This site asks a binder to cover exposed hydrocarbon and aromatic side chains that lie among acidic ones, so nonpolar packing must coexist with carboxylates that need water or a polar partner. The target is a phage head-tail adapter protein from an unclassified Sphingobium, possibly a single domain of it, and the starting design is a helical minibinder of 77 residues. All structures and binding changes described here are computational predictions, not observations.

Target sequence: MSFEPDELDAIHAEFAEPITYTGAGLTAEPITAIPSETDAGAFLGPGKTAKRMTFEIRIVDLPGRPRKGDRIVHETGNWTVIEPDRHRSIDAWILTVEESAP

Starting binder: SNELQDKAEKFSRVLELTDPSPELKRETRASLEKFGRTGDIEELERFLRKNYADASEKAQYWADRAIRVGKFPLANQ

Folding the sequences together gives this model.
């Protein structure tokens, strides 16, 4: 177990990008989040795999608990939270998202 | 493109925080520079998974985040 708080903050500062967040007590609030893509492993047919898109947000940056339906605006588009997960070891929420209409 | 180069440059800044050996640092910067030119995230992922498999927890965390962020789509407009 091995991260100092300043190390986590430095990693966030270097990877995170500006977003606006609506939910958890915020209304279109400018904060920062690490955007991420991984393979979800779900089979969708020959030649297709599901992608898991997430935004990682520091726990201290959200005044309340994120929930399904919260909204994220990022330079890549509009995103809706479908599953929040709390990761205490890195002091962050990892929020699985899907693309949404503006 | 400029967006890929900017992303690779951000990854290089965080590398300073993980304290890998000087040789691994040089190789990683070279791989990141190539990713910035080519956009080949799969090549960057292969390099990082191979060379950071036995690294410290901090270096492995950094490598995992670099891969995930590198895969996230760029703004298209």
């Amino acid at each position: 177990m091995s991260f100092e708080p300043d190390e986590l903050d430095a990693i966030h500062a270097e990877f995170a990008e500006p977003i606006t967040y609506t939910g958890a007590g915020l209304t279109a609030e400018p904060i920062t989040a690490i955007p991420s893509e991984t393979d979800a492993g779900a089979f969708l047919g020959p030649g297709k795999t599901a992608k898991r898109m997430t935004f990682e947000i520091r726990i201290v940056d959200l005044p309340g608990r994120p929930r399904k339906g919260d909204r994220i605006v990022h330079e890549t588009g509009n995103w809706t939270v479908i599953e929040p997960d709390r990761h205490r070891s890195i002091d962050a929420w990892i929020l699985t998202v899907e693309e949404s209409a503006p | 493109s400029n967006e890929l180069q900017d992303k690779a440059e951000k990854f290089s800044r965080v590398l300073e925080l993980t304290d890998p050996s000087p040789e691994l640092k040089r190789e990683t910067r070279a791989s990141l520079e190539k990713f910035g030119r080519t956009g080949d995230i799969e090549e960057l992922e292969r390099f990082l998974r191979k060379n950071y498999a036995d690294a410290s927890e901090k270096a492995q965390y950094w490598a995992d985040r670099a891969i995930r962020v590198g895969k996230f789509p760029l703004a298209n407009q």

The binder meets the target with its first and fourth helices. Each mutant is made from the template, the best design so far, and ranked against it. Substitutions are always in the binder.

Val14→Thr ranks better. In the first helix, valine touches only the target's Glu14, whereas threonine also lies against Ile11 and Phe15. Elsewhere, binder Arg13 gains a salt bridge to target Glu14, and binder Trp62 and Ala66 leave Phe15. Threonine keeps valine's branched shape but adds a hydroxyl, which may suit a spot that is partly oily and partly acidic. This mutant becomes the template.

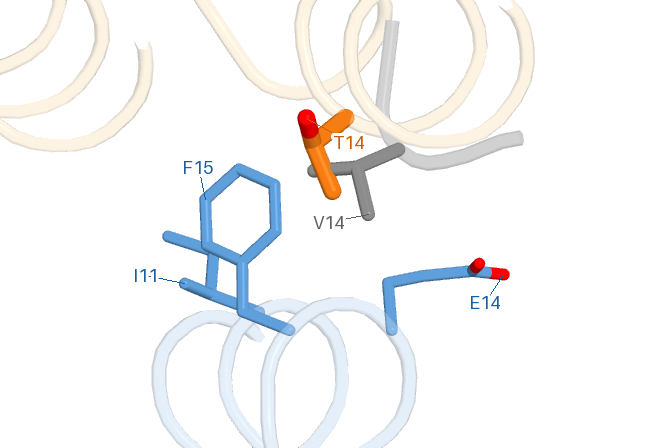
Val14→Thr beside target Ile11, Glu14 and Phe15, with the old side chain in gray, the new one in orange and target residues in blue. Here and below, any dashes link polar atoms that lie close in one sampled model; the text goes by what most predictions agree on, which may be fewer bonds.

Arg65→Leu ranks far better. This fourth-helix arginine rests on target Phe15 and forms a salt bridge with Glu56; leucine keeps only the packing. Binder Arg68 gains a hydrogen bond to target Ser36 and in the new structure pairs with Glu56, while binder Lys58 reaches target Ser2. Leucine probably covers the aromatic ring without the cost of partly burying a charge. It is carried forward.

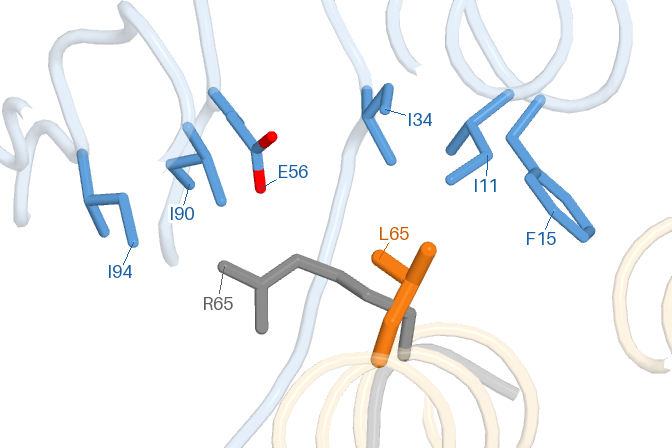
Arg65→Leu among target Ile11, Phe15, Ile34, Glu56, Ile90 and Ile94.

A turn farther along, Arg68→Leu ranks far worse, and no reliable bound arrangement is predicted. The arginine lies across target Ser36 and Thr38, hydrogen-bonds to Ser36, pairs with Glu56 and makes a backbone-to-backbone hydrogen bond with Glu37. Leucine cannot supply the polar side-chain interactions, a likely reason why the exchange favored at position 65 is disfavored here. Arg68 stays.

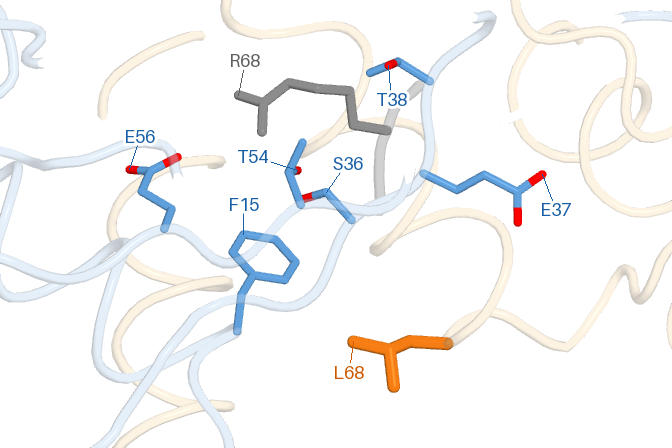
Arg68→Leu, laid onto the earlier design's pose, with target Phe15, Ser36, Glu37, Thr38, Thr54 and Glu56.

With Arg13→Met, the design ranks worse. A salt bridge from the first helix to target Glu14 gives way to simple packing, and binder Lys10 loses its hydrogen bond to the Glu14 backbone and its contact with Phe15. Methionine is long and flexible but uncharged, which suggests that the charge matters beside this glutamate. The template keeps arginine.

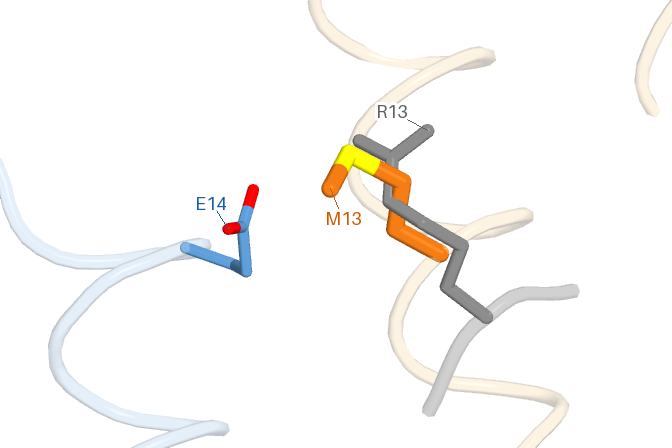
Arg13→Met next to target Glu14.

Pro73→Gln ranks better. Proline only grazes target Glu37 and Met53, and glutamine is just as marginally in touch with Glu17, so their own contacts explain little. Binder Lys7 gains a salt bridge to target Glu17 and binder Asn76 settles on target Thr76, although Lys10 loses the same contacts as in the previous mutant. Removing proline restores a backbone NH and may let the end of the fourth helix sit more comfortably. Gln73 joins the template.

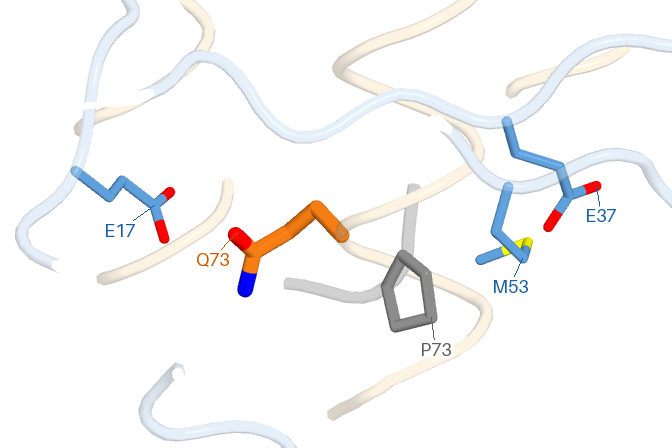
Pro73→Gln with target Glu17, Glu37 and Met53.

The Phe72→Gln mutant ranks worse. From the fourth helix, the ring spans target Pro35, Ser36, Met53, His74, Thr76 and Trp79. Glutamine holds Pro35, Ser36 and Met53 but loses the rest, and binder Asn76 comes off Thr76. Although Lys10 regains its contacts, a slim polar side chain seems a poor replacement for a broad nonpolar face. Phe72 is retained.

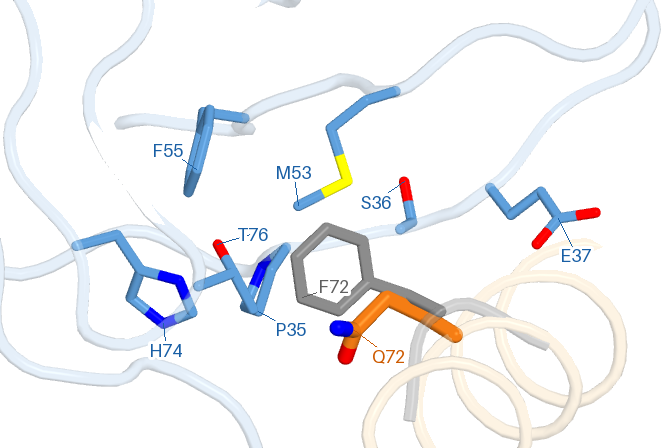
Phe72→Gln with target Pro35, Ser36, Glu37, Met53, Phe55, His74 and Thr76.

Lys58→Thr/Arg68→Trp ranks far worse and yields no trustworthy model of the complex. In the template, Lys58, early in the fourth helix, lies on target Phe3 and pairs with Glu7, while Arg68 ties into Ser36 and Glu56. The mutant removes both positive charges. Losing Arg68 could be enough, given the leucine result, but the two effects cannot be separated. Neither substitution is kept.

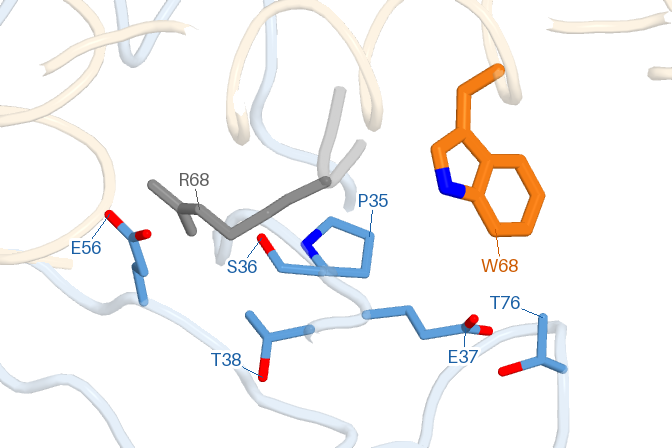
Arg68→Trp from the double mutant, laid onto the earlier design's pose, with target Pro35, Ser36, Glu37, Thr38, Glu56 and Thr76.

Phe72→Arg ranks worse. Arginine keeps contact with target Pro35, Ser36 and Met53 and adds a salt bridge to Glu37, but like glutamine it gives up His74, Thr76 and Trp79. The shared pattern suggests that covering this patch is worth more than an ion pair at its edge. The template is unchanged.

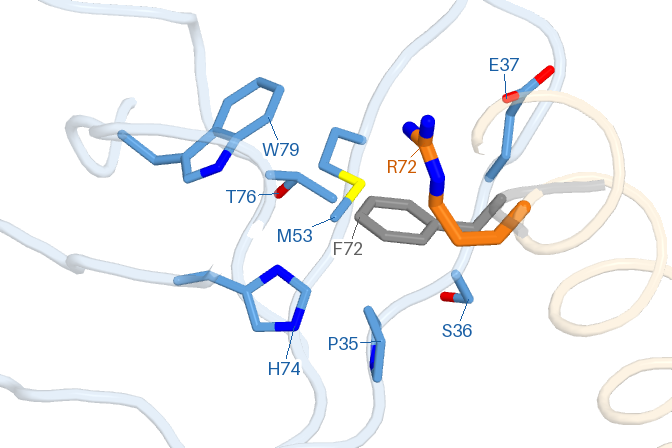
Phe72→Arg with target Pro35, Ser36, Glu37, Met53, His74, Thr76 and Trp79.

Lys10→Asn/Phe11→Tyr ranks about the same. In the first helix, asparagine rests on target Glu14 as lysine does, and tyrosine takes over the contact with Phe15. Farther off, binder Lys7 gains a salt bridge to target Glu75, while binder Tyr61 loses its hydrogen bond to target Glu56 and binder Lys71 its pairing with target Asp39. The preserved local packing may explain the tolerance, though opposing effects could also cancel. The pair is not adopted.

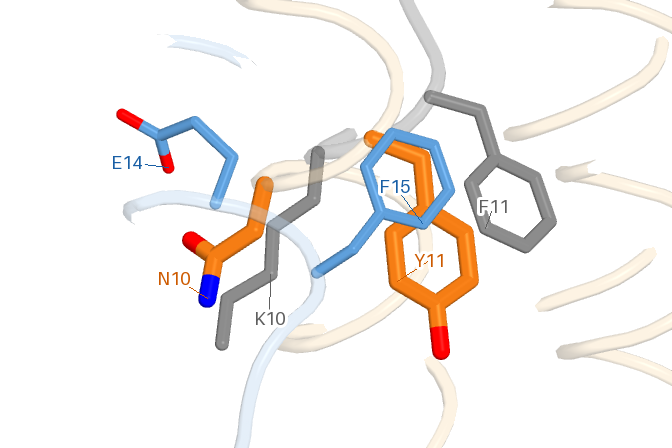
Lys10→Asn/Phe11→Tyr beside target Glu14 and Phe15.

Lys7→His leaves the ranking essentially level. The salt bridge from the first helix to target Glu17 disappears, and histidine only brushes Phe15. Meanwhile binder Lys10 recovers its hydrogen bond to the target's Glu14 backbone and its packing on Phe15. Either the bridge is worth little or these gains offset it. Lys7 remains.

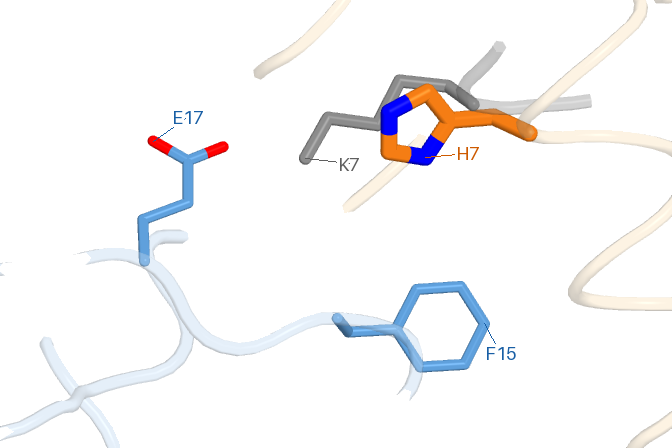
Lys7→His with target Phe15 and Glu17.

For Lys58→Glu/Leu65→Ile, the ranking is far worse. Glutamate still lies on target Phe3 but puts a negative charge beside Glu7, where lysine makes a salt bridge. Isoleucine keeps leucine's contact with target Phe15. Repulsion is the more obvious suspect, but isoleucine's branching near the backbone also suits a helix less well, and neither substitution is tested alone. Both are dropped.

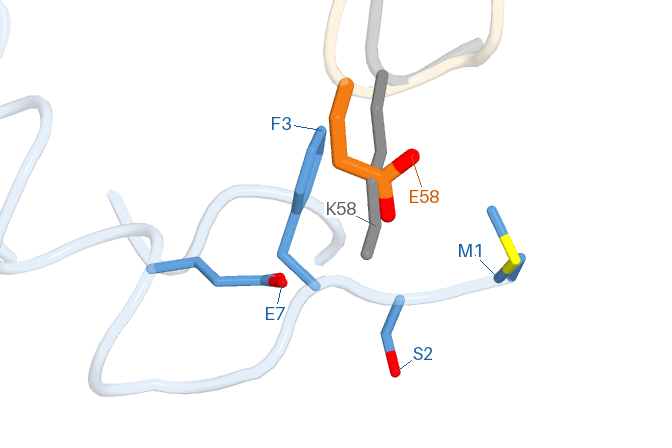
Lys58→Glu from the double mutant, with target Met1, Ser2, Phe3 and Glu7.

Val69→Ile makes no real difference to the ranking. The longer side chain stays on target Phe15 and extends from the fourth helix to Ile34, while binder Phe72 loses touch with target Trp79. There appears to be room for an extra carbon but no net reward for it, and the template keeps valine.

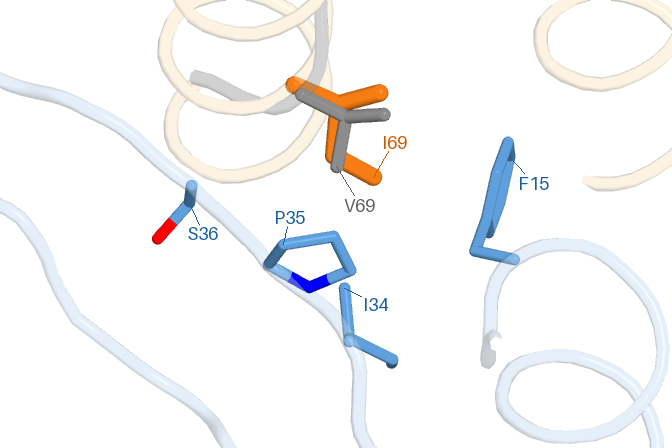
Val69→Ile with target Phe15, Ile34, Pro35 and Ser36.

Ala8→Val/Lys34→Arg ranks better. These positions, in the first and second helices, make no lasting contact with the target before or after. Binder Lys7 and Lys10 gain packing on target Phe15, and Lys10 hydrogen-bonds to the Glu14 backbone, while binder Phe72 loses target Trp79. Similar shifts occur in mutants that do not improve, so the contacts do not account for the gain. An effect on the binder's own fold is possible, with neither substitution singled out. Both enter the template.

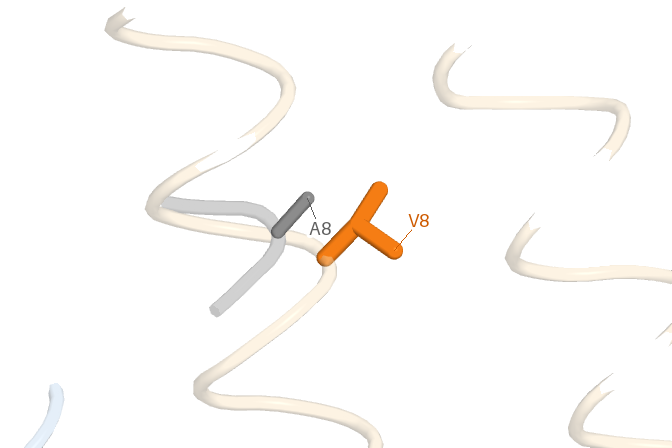
Ala8→Val from the double mutant, with no target residue near enough to be drawn.

Lys10→Pro ranks worse. Proline still touches target Glu14 and Phe15 but cannot make lysine's hydrogen bond to the Glu14 backbone, and binder Lys7 loses both Phe15 and its salt bridge to target Glu17. Since earlier designs tolerate the absence of that hydrogen bond, distortion of the first helix by proline may be the larger cost. Lysine stays.

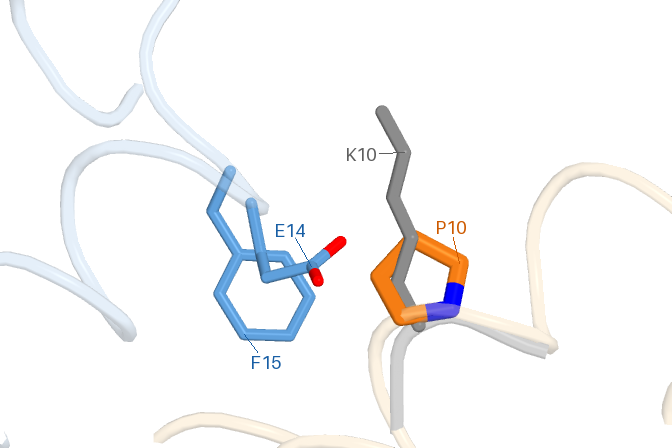
Lys10→Pro beside target Glu14 and Phe15.

With Asn76→Gln, the design ranks roughly where it did. Near the binder's C-terminus, asparagine rests on target Thr76, whereas the longer amide scarcely meets it, and binder Phe72 loses contact with target His74. This rim contact seems to count for little, and the substitution is not carried forward.

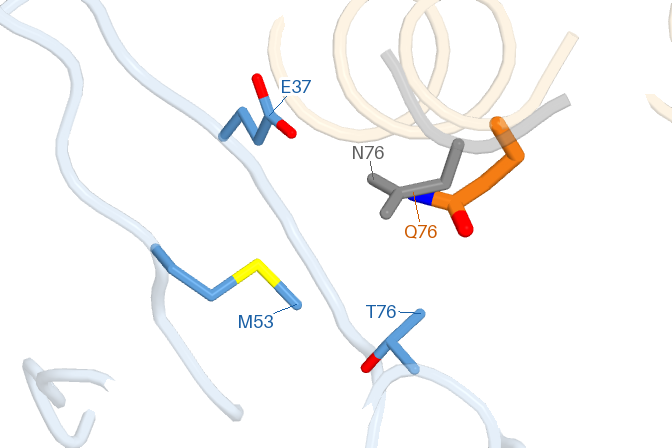
Asn76→Gln with target Glu37, Met53 and Thr76.

Thr14→Pro ranks worse. Proline keeps the contact with target Glu14 but loses Ile11 and Phe15. Binder Lys7 and Lys10 also leave Phe15, and Lys10's hydrogen bond goes, despite a new salt bridge from Lys7 to target Glu75. Proline lacks both the hydroxyl and a backbone NH, and probably changes how the first helix sits. Thr14 is retained.

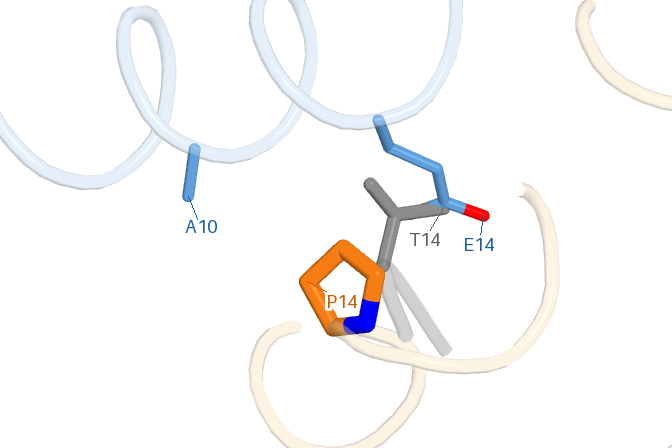
Thr14→Pro, with the old binder laid onto the new pose, near target Ala10 and Glu14.

Thr14→Arg/Ser56→Leu ranks far worse. Arginine finds no steady partner where threonine fits against target Ile11, Glu14 and Phe15, and binder position 56, in a loop, stays clear of the target with either residue. Binder Lys7 loses its salt bridge and Lys10 its hydrogen bond, while binder Glu57 and Lys58 gain contacts near the target's N-terminus. Arginine may be too long for this spot, though the loop substitution could contribute. Neither is adopted.

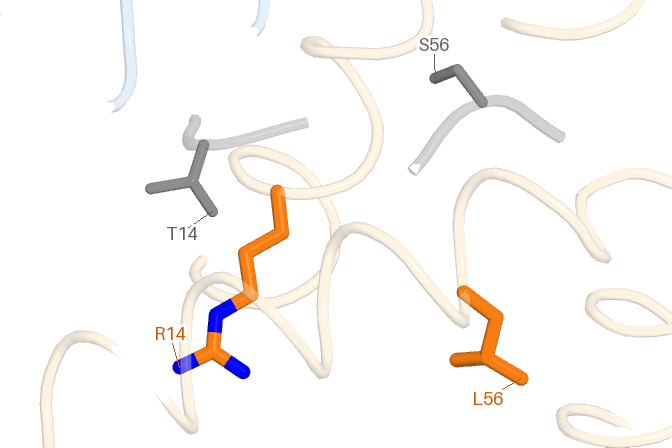
Thr14→Arg/Ser56→Leu, with the old binder laid onto the new pose and no target residue near enough to be drawn.

Lys10→Tyr ranks far worse. Tyrosine touches target Glu14 but loses lysine's contact with Phe15 and its hydrogen bond to the target backbone. Binder Lys7 also leaves Phe15, and binder Arg68 loses its salt bridge to target Glu56. Because the smaller asparagine is tolerated alongside Phe11→Tyr, ring bulk is a likelier cause than lost charge alone. The template stands.

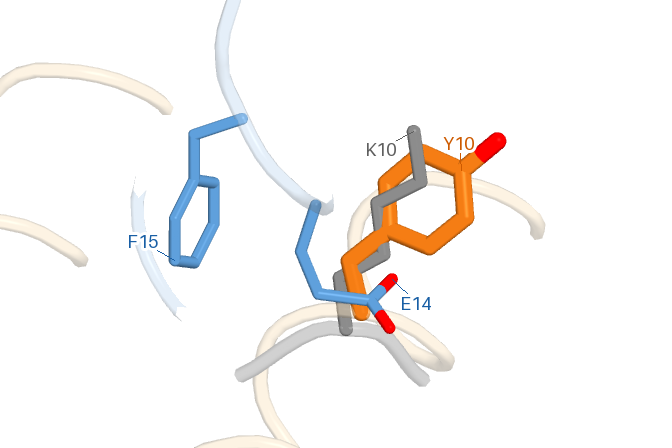
Lys10→Tyr beside target Glu14 and Phe15.

The best design overall carries Ala8→Val/Val14→Thr/Lys34→Arg/Arg65→Leu/Pro73→Gln. It ranks far better than the starting binder, and its interface is predicted with confidence.

Final binder: SNELQDKVEKFSRTLELTDPSPELKRETRASLERFGRTGDIEELERFLRKNYADASEKAQYWADLAIRVGKFQLANQ

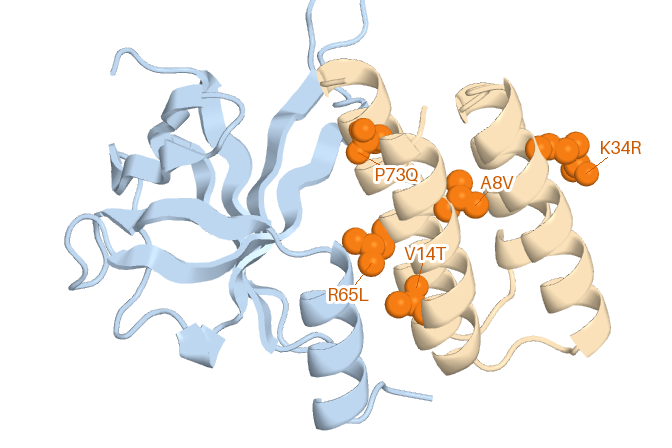
The whole final complex, with the target in pale blue, the binder in pale orange and side chains that differ from the start as orange spheres.

The predictions favor a binder that surrounds target Phe15 with nonpolar surface: an aromatic ring at binder position 11, leucine in preference to arginine at 65, and valine or isoleucine at 69. Compact threonine suits position 14, where target Ile11 and Phe15 meet Glu14. A second patch, around target Pro35, Met53, His74 and Thr76, is better covered by phenylalanine at 72 than by glutamine or arginine. Binder Tyr61 also lies on target Phe3 and Ile90 and hydrogen-bonds to Glu56, but is never varied.

Around this packing, the predictions favor positive charge in particular places: binder Arg68 for target Ser36 and Glu56, binder Arg13 for target Glu14, and probably binder Lys58 for target Glu7, although that evidence comes only from double mutants. Binder positions 7 and 76 tolerate the replacements tried. The predictions argue against removing Arg68, against proline at 10, 14 or 73, against a bulky ring at 10, and more tentatively against an acid at 58 or a long side chain at 14. A salt bridge improves predicted binding only in some settings, and at positions 65 and 72 this target appears to prefer nonpolar cover.